# A helical minibinder on an oxidized purine nucleoside triphosphate hydrolase

The surface covered by this 92-residue minibinder was a patch of strands and loops on an oxidized purine nucleoside triphosphate hydrolase from the Parcubacteria group. Every structure and outcome here came from computation, and no affinity was measured.

Target sequence: MDYPIKNNTTLCYIINSNSEVLLIMKKRGFGAGKWNGPGGKVKNGEDIKESVIREVKEEIGVQIINPQHLGYIEFIWSLSQNNQRCYIYLAREFSGEPKESDECLPQWFKLDQIPYDQMWDDDKYWYPEALAGRPIKKRFFFDKNNKVISHKNI

Starting binder: MTEEEKKKYKKEIDKDIDEVVLLMLDYVFEKGRPNMSDEEYDENAEMVFEFILEALKEGYSKGLLKKIKKKYPKAYKFMLKNYGEEFKKYLK

The two are predicted to dock like this:
């Protein structure tokens, strides 16, 4: 069954030569206090790959190069509205140094030290596949507090 | 699309909705309940019954309420007590 998608978003996991992934801590707004990948909303008419490149540069000043599309995750709350599709990218080539701003704090994490207890509830179910560069096509059903009810491959 | 293909597609949608609803009920009223505050429980109960009403309004899963009564009788009683008016025309 296809659920109606209201918002398209992106996430990009940048992995350096030391086997560390770059996460950001938002300082304010929705998701403040949680680690996540850099990314954001896809603008109307914007190419999704161009969107992820733009968002990463805007958020942390990093220019990603040839990001790999891994697939997407659907986040489902209803049959009719408010559902989201998030396109997942991985980048191993990039230039510039991640910079802290008023909006976010970037930090490198070892791939075996991902801080899942300070992240969205779903992340523990798919980060291992994403960070290994494997294809992702999944659907998560959420409660009203953004906790995972169930998930499946699609 | 042929009439046979339309009928098969609708049956597949009904099966998917039934599966999701039963997972939501198990989560809210059984396995997830101990980890919810009373406020979280009320919000999540509203969510699952709104999901069921959306499905019934669209004509999906007409046998769903009978399945809920059989498999999750506690959730079914909760529905009658708190949402009986909303479900009234689907209980016949």
């Amino acid at each position: 069954m296809d659920y109606p998608i209201k918002n398209n978003t992106t996430l990009c996991y940048i992995i350096n030569s030391n086997s560390e992934v770059l996460l950001i801590m938002k300082k304010r707004g929705f998701g403040a206090g949680k680690w996540n990948g850099p990314g954001g909303k896809v603008k109307n008419g914007e190419d999704i790959k161009e969107s992820v490149i733009r968002e990463v540069k805007e958020e942390i000043g990093v220019q990603i190069i040839n990001p790999q599309h891994l697939g997407y995750i659907e986040f489902i709350w209803s049959l009719s509205q408010n559902n989201q599709r998030c396109y997942i990218y991985l980048a191993r080539e990039f230039s510039g140094e991640p910079k802290e701003s008023d909006e976010c704090l970037p930090q490198w994490f070892k791939l075996d030290q991902i801080p899942y207890d300070q992240m969205w509830d779903d992340d523990k179910y798919w980060y291992p596949e994403a960070l290994a560069g494997r294809p992702i096509k999944k659907r998560f059903f959420f409660d009203k507090n953004n906790k995972v009810i169930s998930h499946k491959n699609i | 699309m042929t009439e046979e293909e339309k009928k098969k597609y609708k049956k597949e949608i009904d099966k998917d909705i039934d599966e999701v609803v039963l997972l939501m009920l198990d989560y809210v009223f059984e396995k997830g309940r101990p980890n919810m505050s009373d406020e979280e429980y009320d919000e999540n109960a509203e969510m699952v019954f709104e999901f069921i009403l959306e499905a019934l309004k669209e004509g999906y899963s007409k046998g769903l309420l009978k399945k809920i009564k059989k498999k999750y009788p506690k959730a079914y009683k909760f529905m009658l007590k708190n949402y009986g008016e909303e479900f009234k025309k689907y209980l016949k």

The target's strands presented F141, I149 and S150. Around them lay the N-terminal M1, D2 and Y3, a loop bearing S78, L79 and S80, and a polar loop bearing D143, K144 and N145. The binder met this surface with its first two helices, and the starting design was the first running best.

## 1. N44K

On binder helix 2, N44 lay against target D143 and hydrogen-bonded to both that residue and the backbone of K144. With lysine in its place, computed binding went down sharply. The mutant could not be placed reliably on the target. Lysine might seem a natural partner for aspartate, but it probably could not reproduce the short amide's hydrogen-bond geometry.

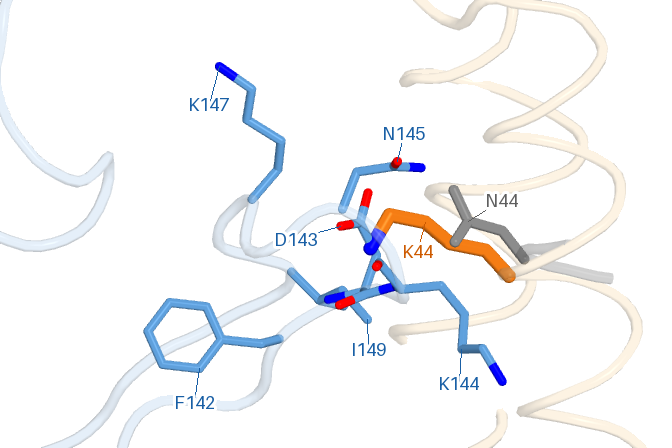
N44K, overlaid on the earlier pose near target D143 and K144, with the old side chain gray, the new one orange and target residues blue. In every panel, a dashed line is a polar contact in that particular model; only those that persist from model to model count as bonds in the text.

## 2. E43Q

The binder's E43, also on helix 2, rested against target K144. The modelled interface deteriorated on its replacement by glutamine, and the binding position became uncertain. Since glutamine keeps the size of glutamate but lacks its charge, lost attraction to the lysine was a plausible cause.

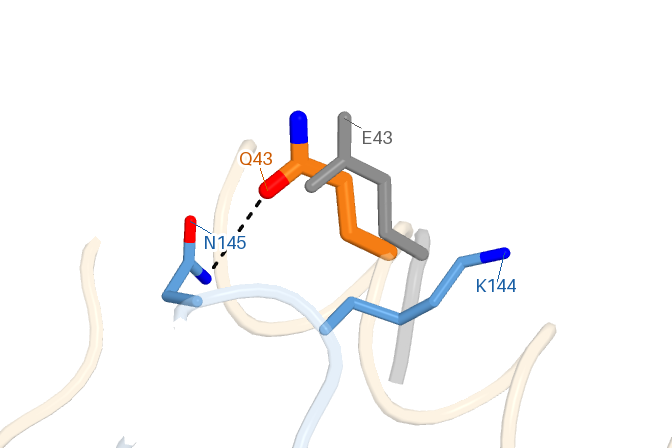
E43Q beside target K144 and N145.

## 3. V20I and L23E

On binder helix 1, V20 packed against target F141, while L23 only grazed I149 and S150. The double mutant was predicted to bind far worse. No dependable model of the complex emerged. A carboxylate near the nonpolar I149 may have been costly, although the two replacements were not separated.

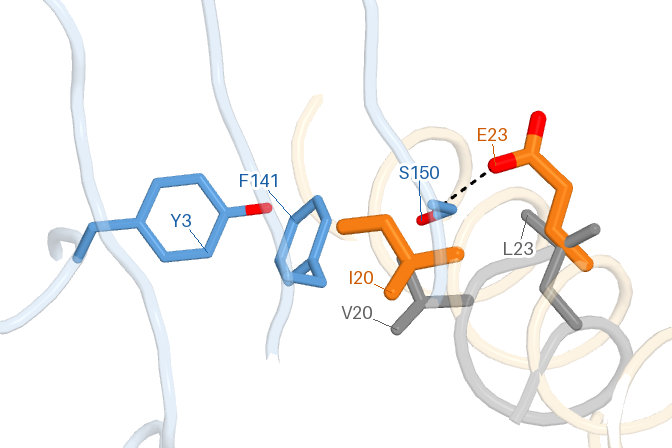
V20I and L23E with target Y3, F141 and S150.

## 4. E40K

The binder's E40, on helix 2, merely brushed target N145. Reversing its charge was predicted to destabilize the complex severely, leaving its arrangement in doubt. So faint a contact did not explain the loss, though repulsion from nearby target K144 may have contributed.

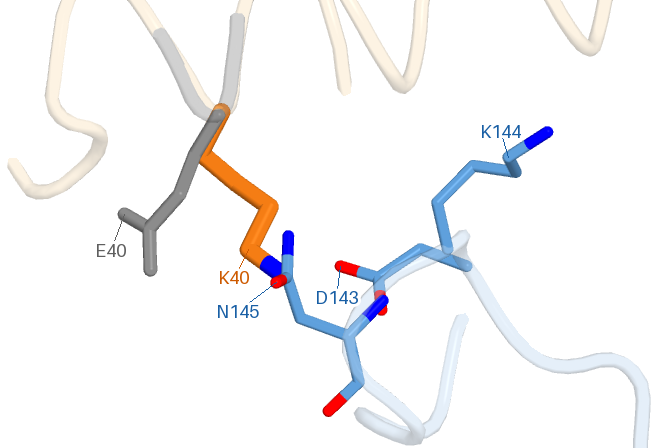
E40K, overlaid on the earlier pose near target D143, K144 and N145.

## 5. E43Q and E54D

This mutant combined the neutralization of binder E43, beside target K144, with a shortening of E54. Farther along helix 2, E54 had packed on target L79 and hydrogen-bonded to its backbone and to S80. Computed binding fell steeply, and no trustworthy pose remained. The loss exceeded that of E43Q alone, suggesting that the shorter acid was a further burden in this background.

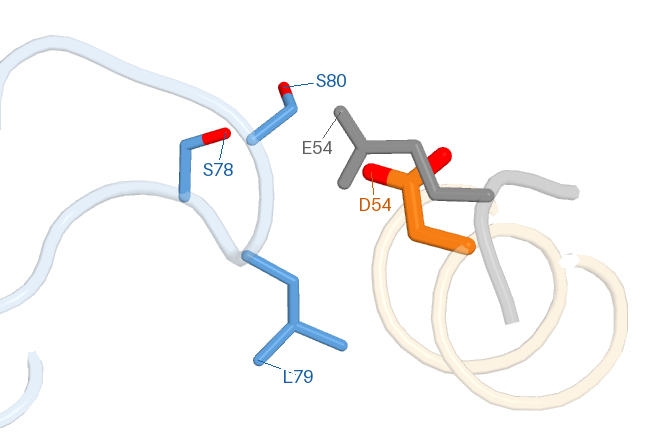
E54D beside target S78, L79 and S80.

## 6. F51H

The ring of F51, on binder helix 2, lay on target S78 and L79. With histidine there, the modelled interface deteriorated greatly and the binder's placement was unresolved. A smaller, more polar ring was probably a poor cover for the leucine.

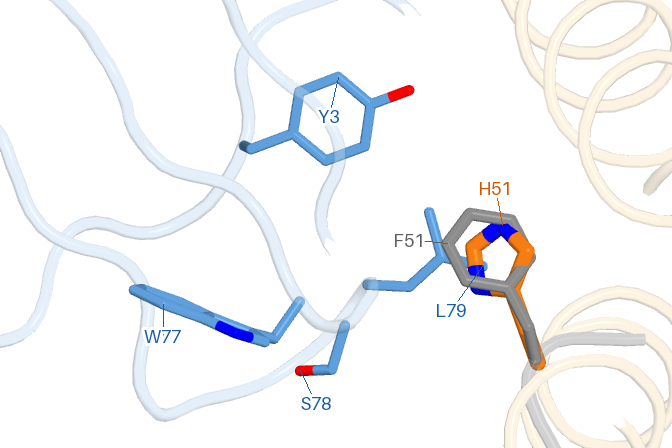
F51H, overlaid on the earlier pose near target Y3, W77, S78 and L79.

## 7. F51M and E54A

Both replacements fell where helix 2 met the target's S78–S80 loop, with F51 supplying packing and E54 both packing and hydrogen bonds. The mutant was predicted to bind much worse, and its contacts could not be assigned. Methionine lacks a flat ring and alanine has no side-chain hydrogen bonds to offer, so either could have been responsible.

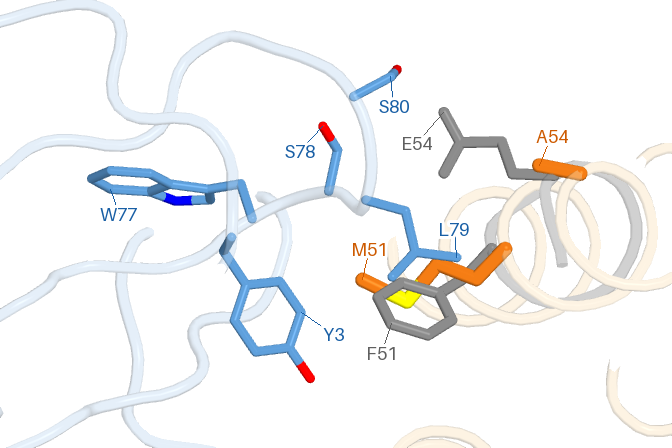
F51M and E54A, overlaid on the earlier pose near target S78, L79 and S80.

## 8. M47N and F51L

On binder helix 2, M47 reached target D143, K144 and I149, and F51, one turn away, covered S78 and L79. A large drop in computed binding followed their replacement. The model settled on no convincing position. Shrinking both side chains, and making one polar, likely stripped away too much nonpolar packing.

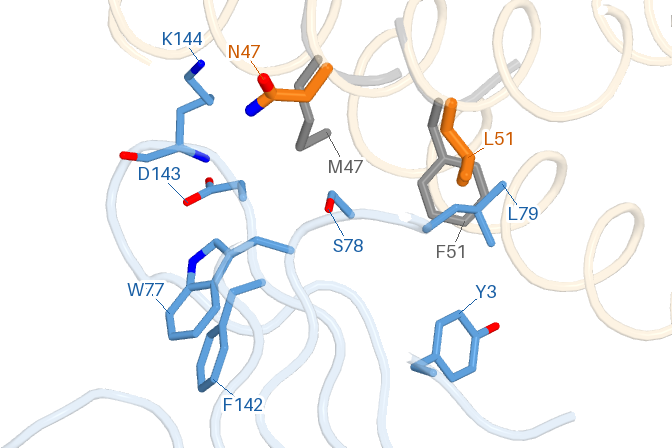
M47N and F51L, overlaid on the earlier pose near target S78, L79, D143 and K144.

## 9. E40L and A55R

These helix 2 positions made only glancing contact, E40 with target N145 and A55 with L79. Together the replacements were predicted to destabilize the complex strongly, and the pose was uncertain. Losing the acid or crowding L79 with arginine could each have mattered.

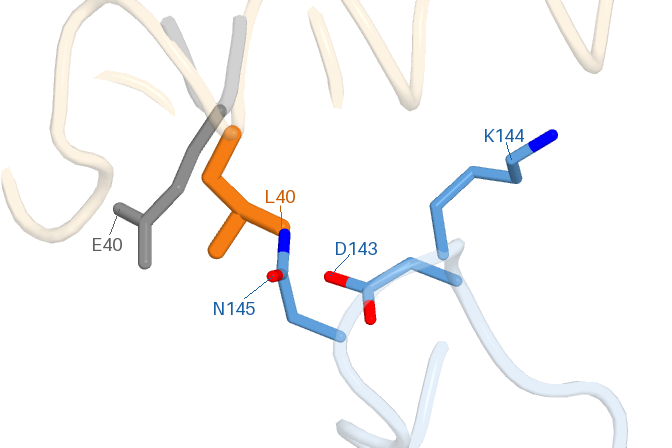
E40L, overlaid on the earlier pose near target D143, K144 and N145.

## 10. I17V and V20L

On binder helix 1, I17 packed against target M1 and V20 against F141. The mutant was predicted to bind worse. V17 lost M1 and only skimmed L79, while L20 stayed on F141. Elsewhere, binder L23 settled on target S150 and binder Y60 on L79, but these gains apparently did not offset the lost packing or the altered shape at position 20.

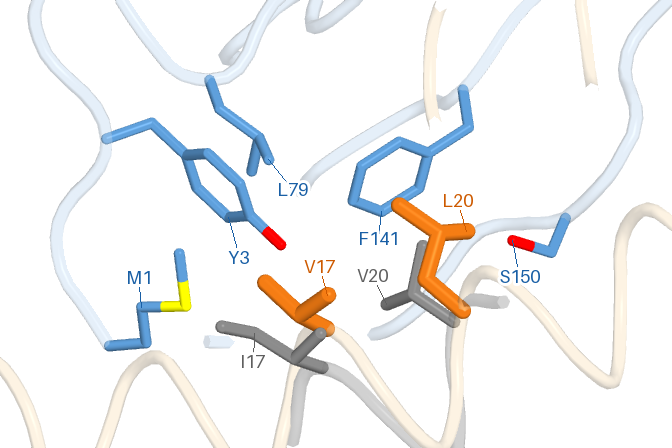
V20L and I17V with target M1, L79 and F141.

## 11. E54W

Tryptophan replaced the helix 2 glutamate that had hydrogen-bonded to target S80 and the L79 backbone. The modelled interface deteriorated badly, with no credible placement of the binder. The bulky indole could not accept those hydrogen bonds and may also have crowded the loop.

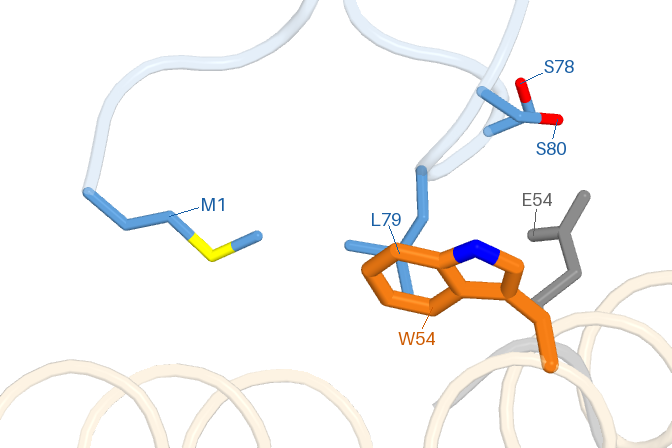
E54W, overlaid on the earlier pose near target S78, L79 and S80.

## 12. V20I and E54D

This pair enlarged binder V20, on target F141, and shortened binder E54, on L79 and S80. Computed binding went up, and the mutant became the running best. I20 remained on F141, and D54 kept the L79 packing and the S80 hydrogen bond, though not the backbone bond. Binder I17 gained contact with target L79, and binder Y60 with M1.

A small shift in seating may have suited the two replacements together. Each had appeared in a poorer mutant with a different partner, so neither could be credited alone.

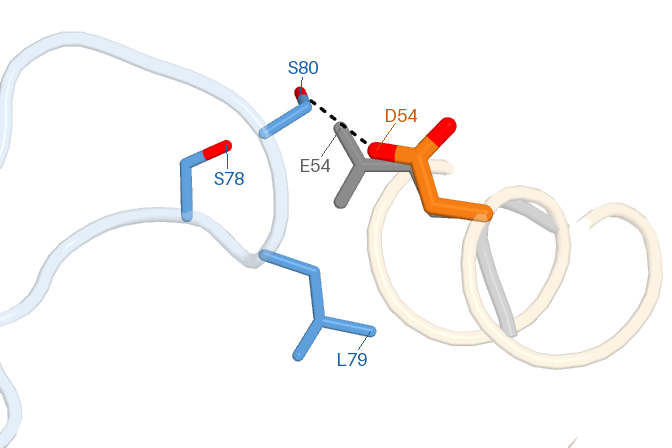
E54D with target S78, L79 and S80.

## 13. I13S and L23I

On helix 1 of the running best, I13 lay against target M1, and L23 was in marginal contact with I149 and S150. The modelled interface improved, and both replacements were carried forward. S13 still touched M1, I23 remained peripheral, and binder Y9 gained a hydrogen bond to the backbone of target D2. The smaller serine perhaps let the target's N-terminus approach Y9, but its effect was not isolated.

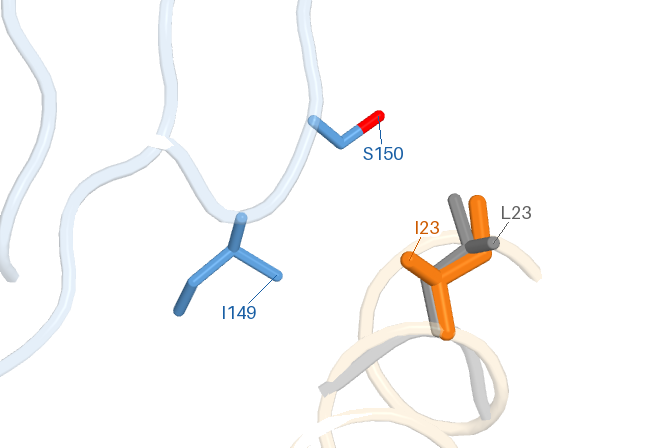
L23I beside target I149 and S150.

## 14. D16Y and F51V

Binder D16, on helix 1, lay against target M1 and hydrogen-bonded to its backbone, while F51 on helix 2 covered S78 and L79. This mutant was predicted to bind far worse than the running best, and its orientation could not be established. Tyrosine probably disrupted the bond to M1, and valine probably fell short of the loop, but their shares of the loss were unknown.

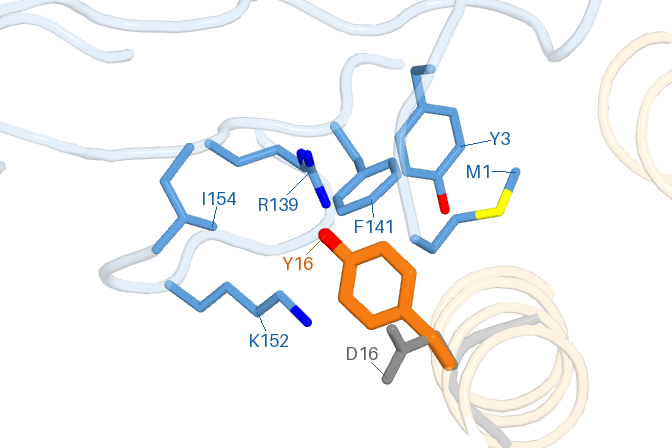
D16Y, overlaid on the earlier pose near target M1, Y3 and F141.

## 15. E58M

E58, on binder helix 2, had no persistent contact with the target. Methionine there was predicted to stabilize the complex, and the mutant took over as the running best. M58 packed on target L79 and S80. A flexible nonpolar chain presumably covered the leucine more readily than a charged one, extending the patch formed by binder F51 and D54.

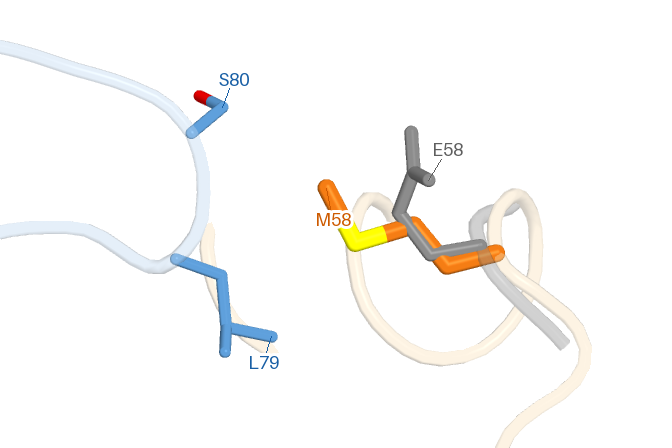
E58M beside target L79 and S80.

## 16. I23M and E40A

In the running best, I23 on helix 1 grazed target I149 and S150, and E40 on helix 2 now packed on N145. Computed binding went down a long way. M23 made the same faint contacts, whereas A40 nearly lost N145. As in the other mutants at position 40, removal of the acid was a likely cause, although I23M may have contributed.

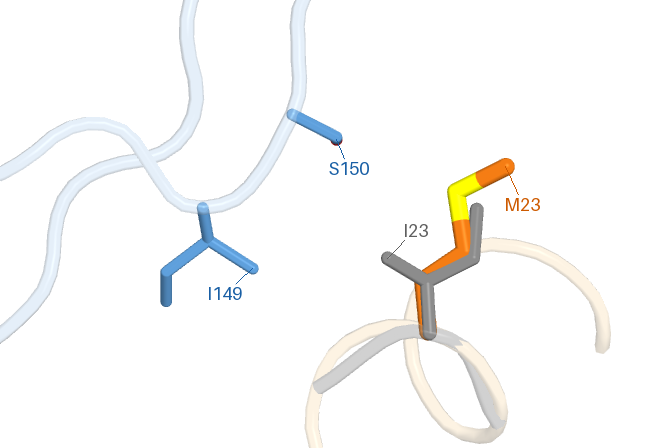
I23M beside target I149 and S150.

## What the predictions favored

The best design overall was mutant 15, carrying I13S, V20I, L23I, E54D and E58M. It was predicted to bind far better than the starting design, and its interface was modelled with confidence.

Final binder: MTEEEKKKYKKESDKDIDEIVLIMLDYVFEKGRPNMSDEEYDENAEMVFEFILDALKMGYSKGLLKKIKKKYPKAYKFMLKNYGEEFKKYLK

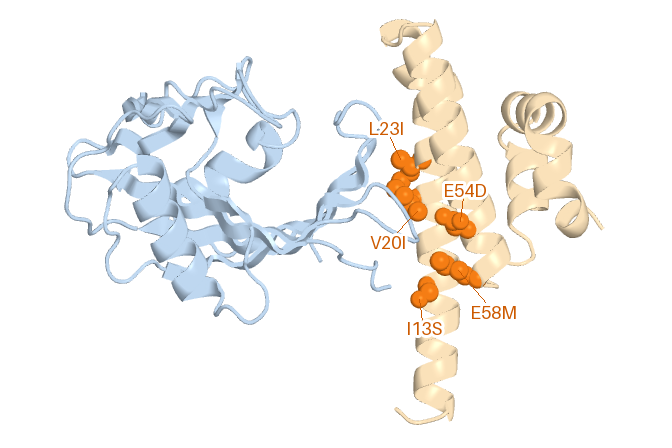
The final complex, with the target pale blue, the binder pale orange and side chains that differ from the start as orange spheres.

The predictions favored nonpolar cover for the target's hydrophobic residues: binder I20 and M24 on F141, M47 on I149, I17 on M1 and L79, and F51 and M58 on L79. Every mutant lacking phenylalanine at position 51 fared much worse, although only histidine was tested alone.

At the target's D143–N145 loop, the models favored the amide of N44 and acids at binder positions 40 and 43. Y27, never varied, also hydrogen-bonded to D143. Target S80 was best served by an acid at position 54, with aspartate favored only in the company of I20. Binder Y9 and D16 held the target's N-terminal backbone, with a small serine at 13 alongside.

The changes to avoid, on these predictions, were lysine at 40 or 44, loss of the charge at 43, histidine at 51 and tryptophan at 54. Paired replacements also cautioned against an acid at 23 or a smaller residue at 17 or 47.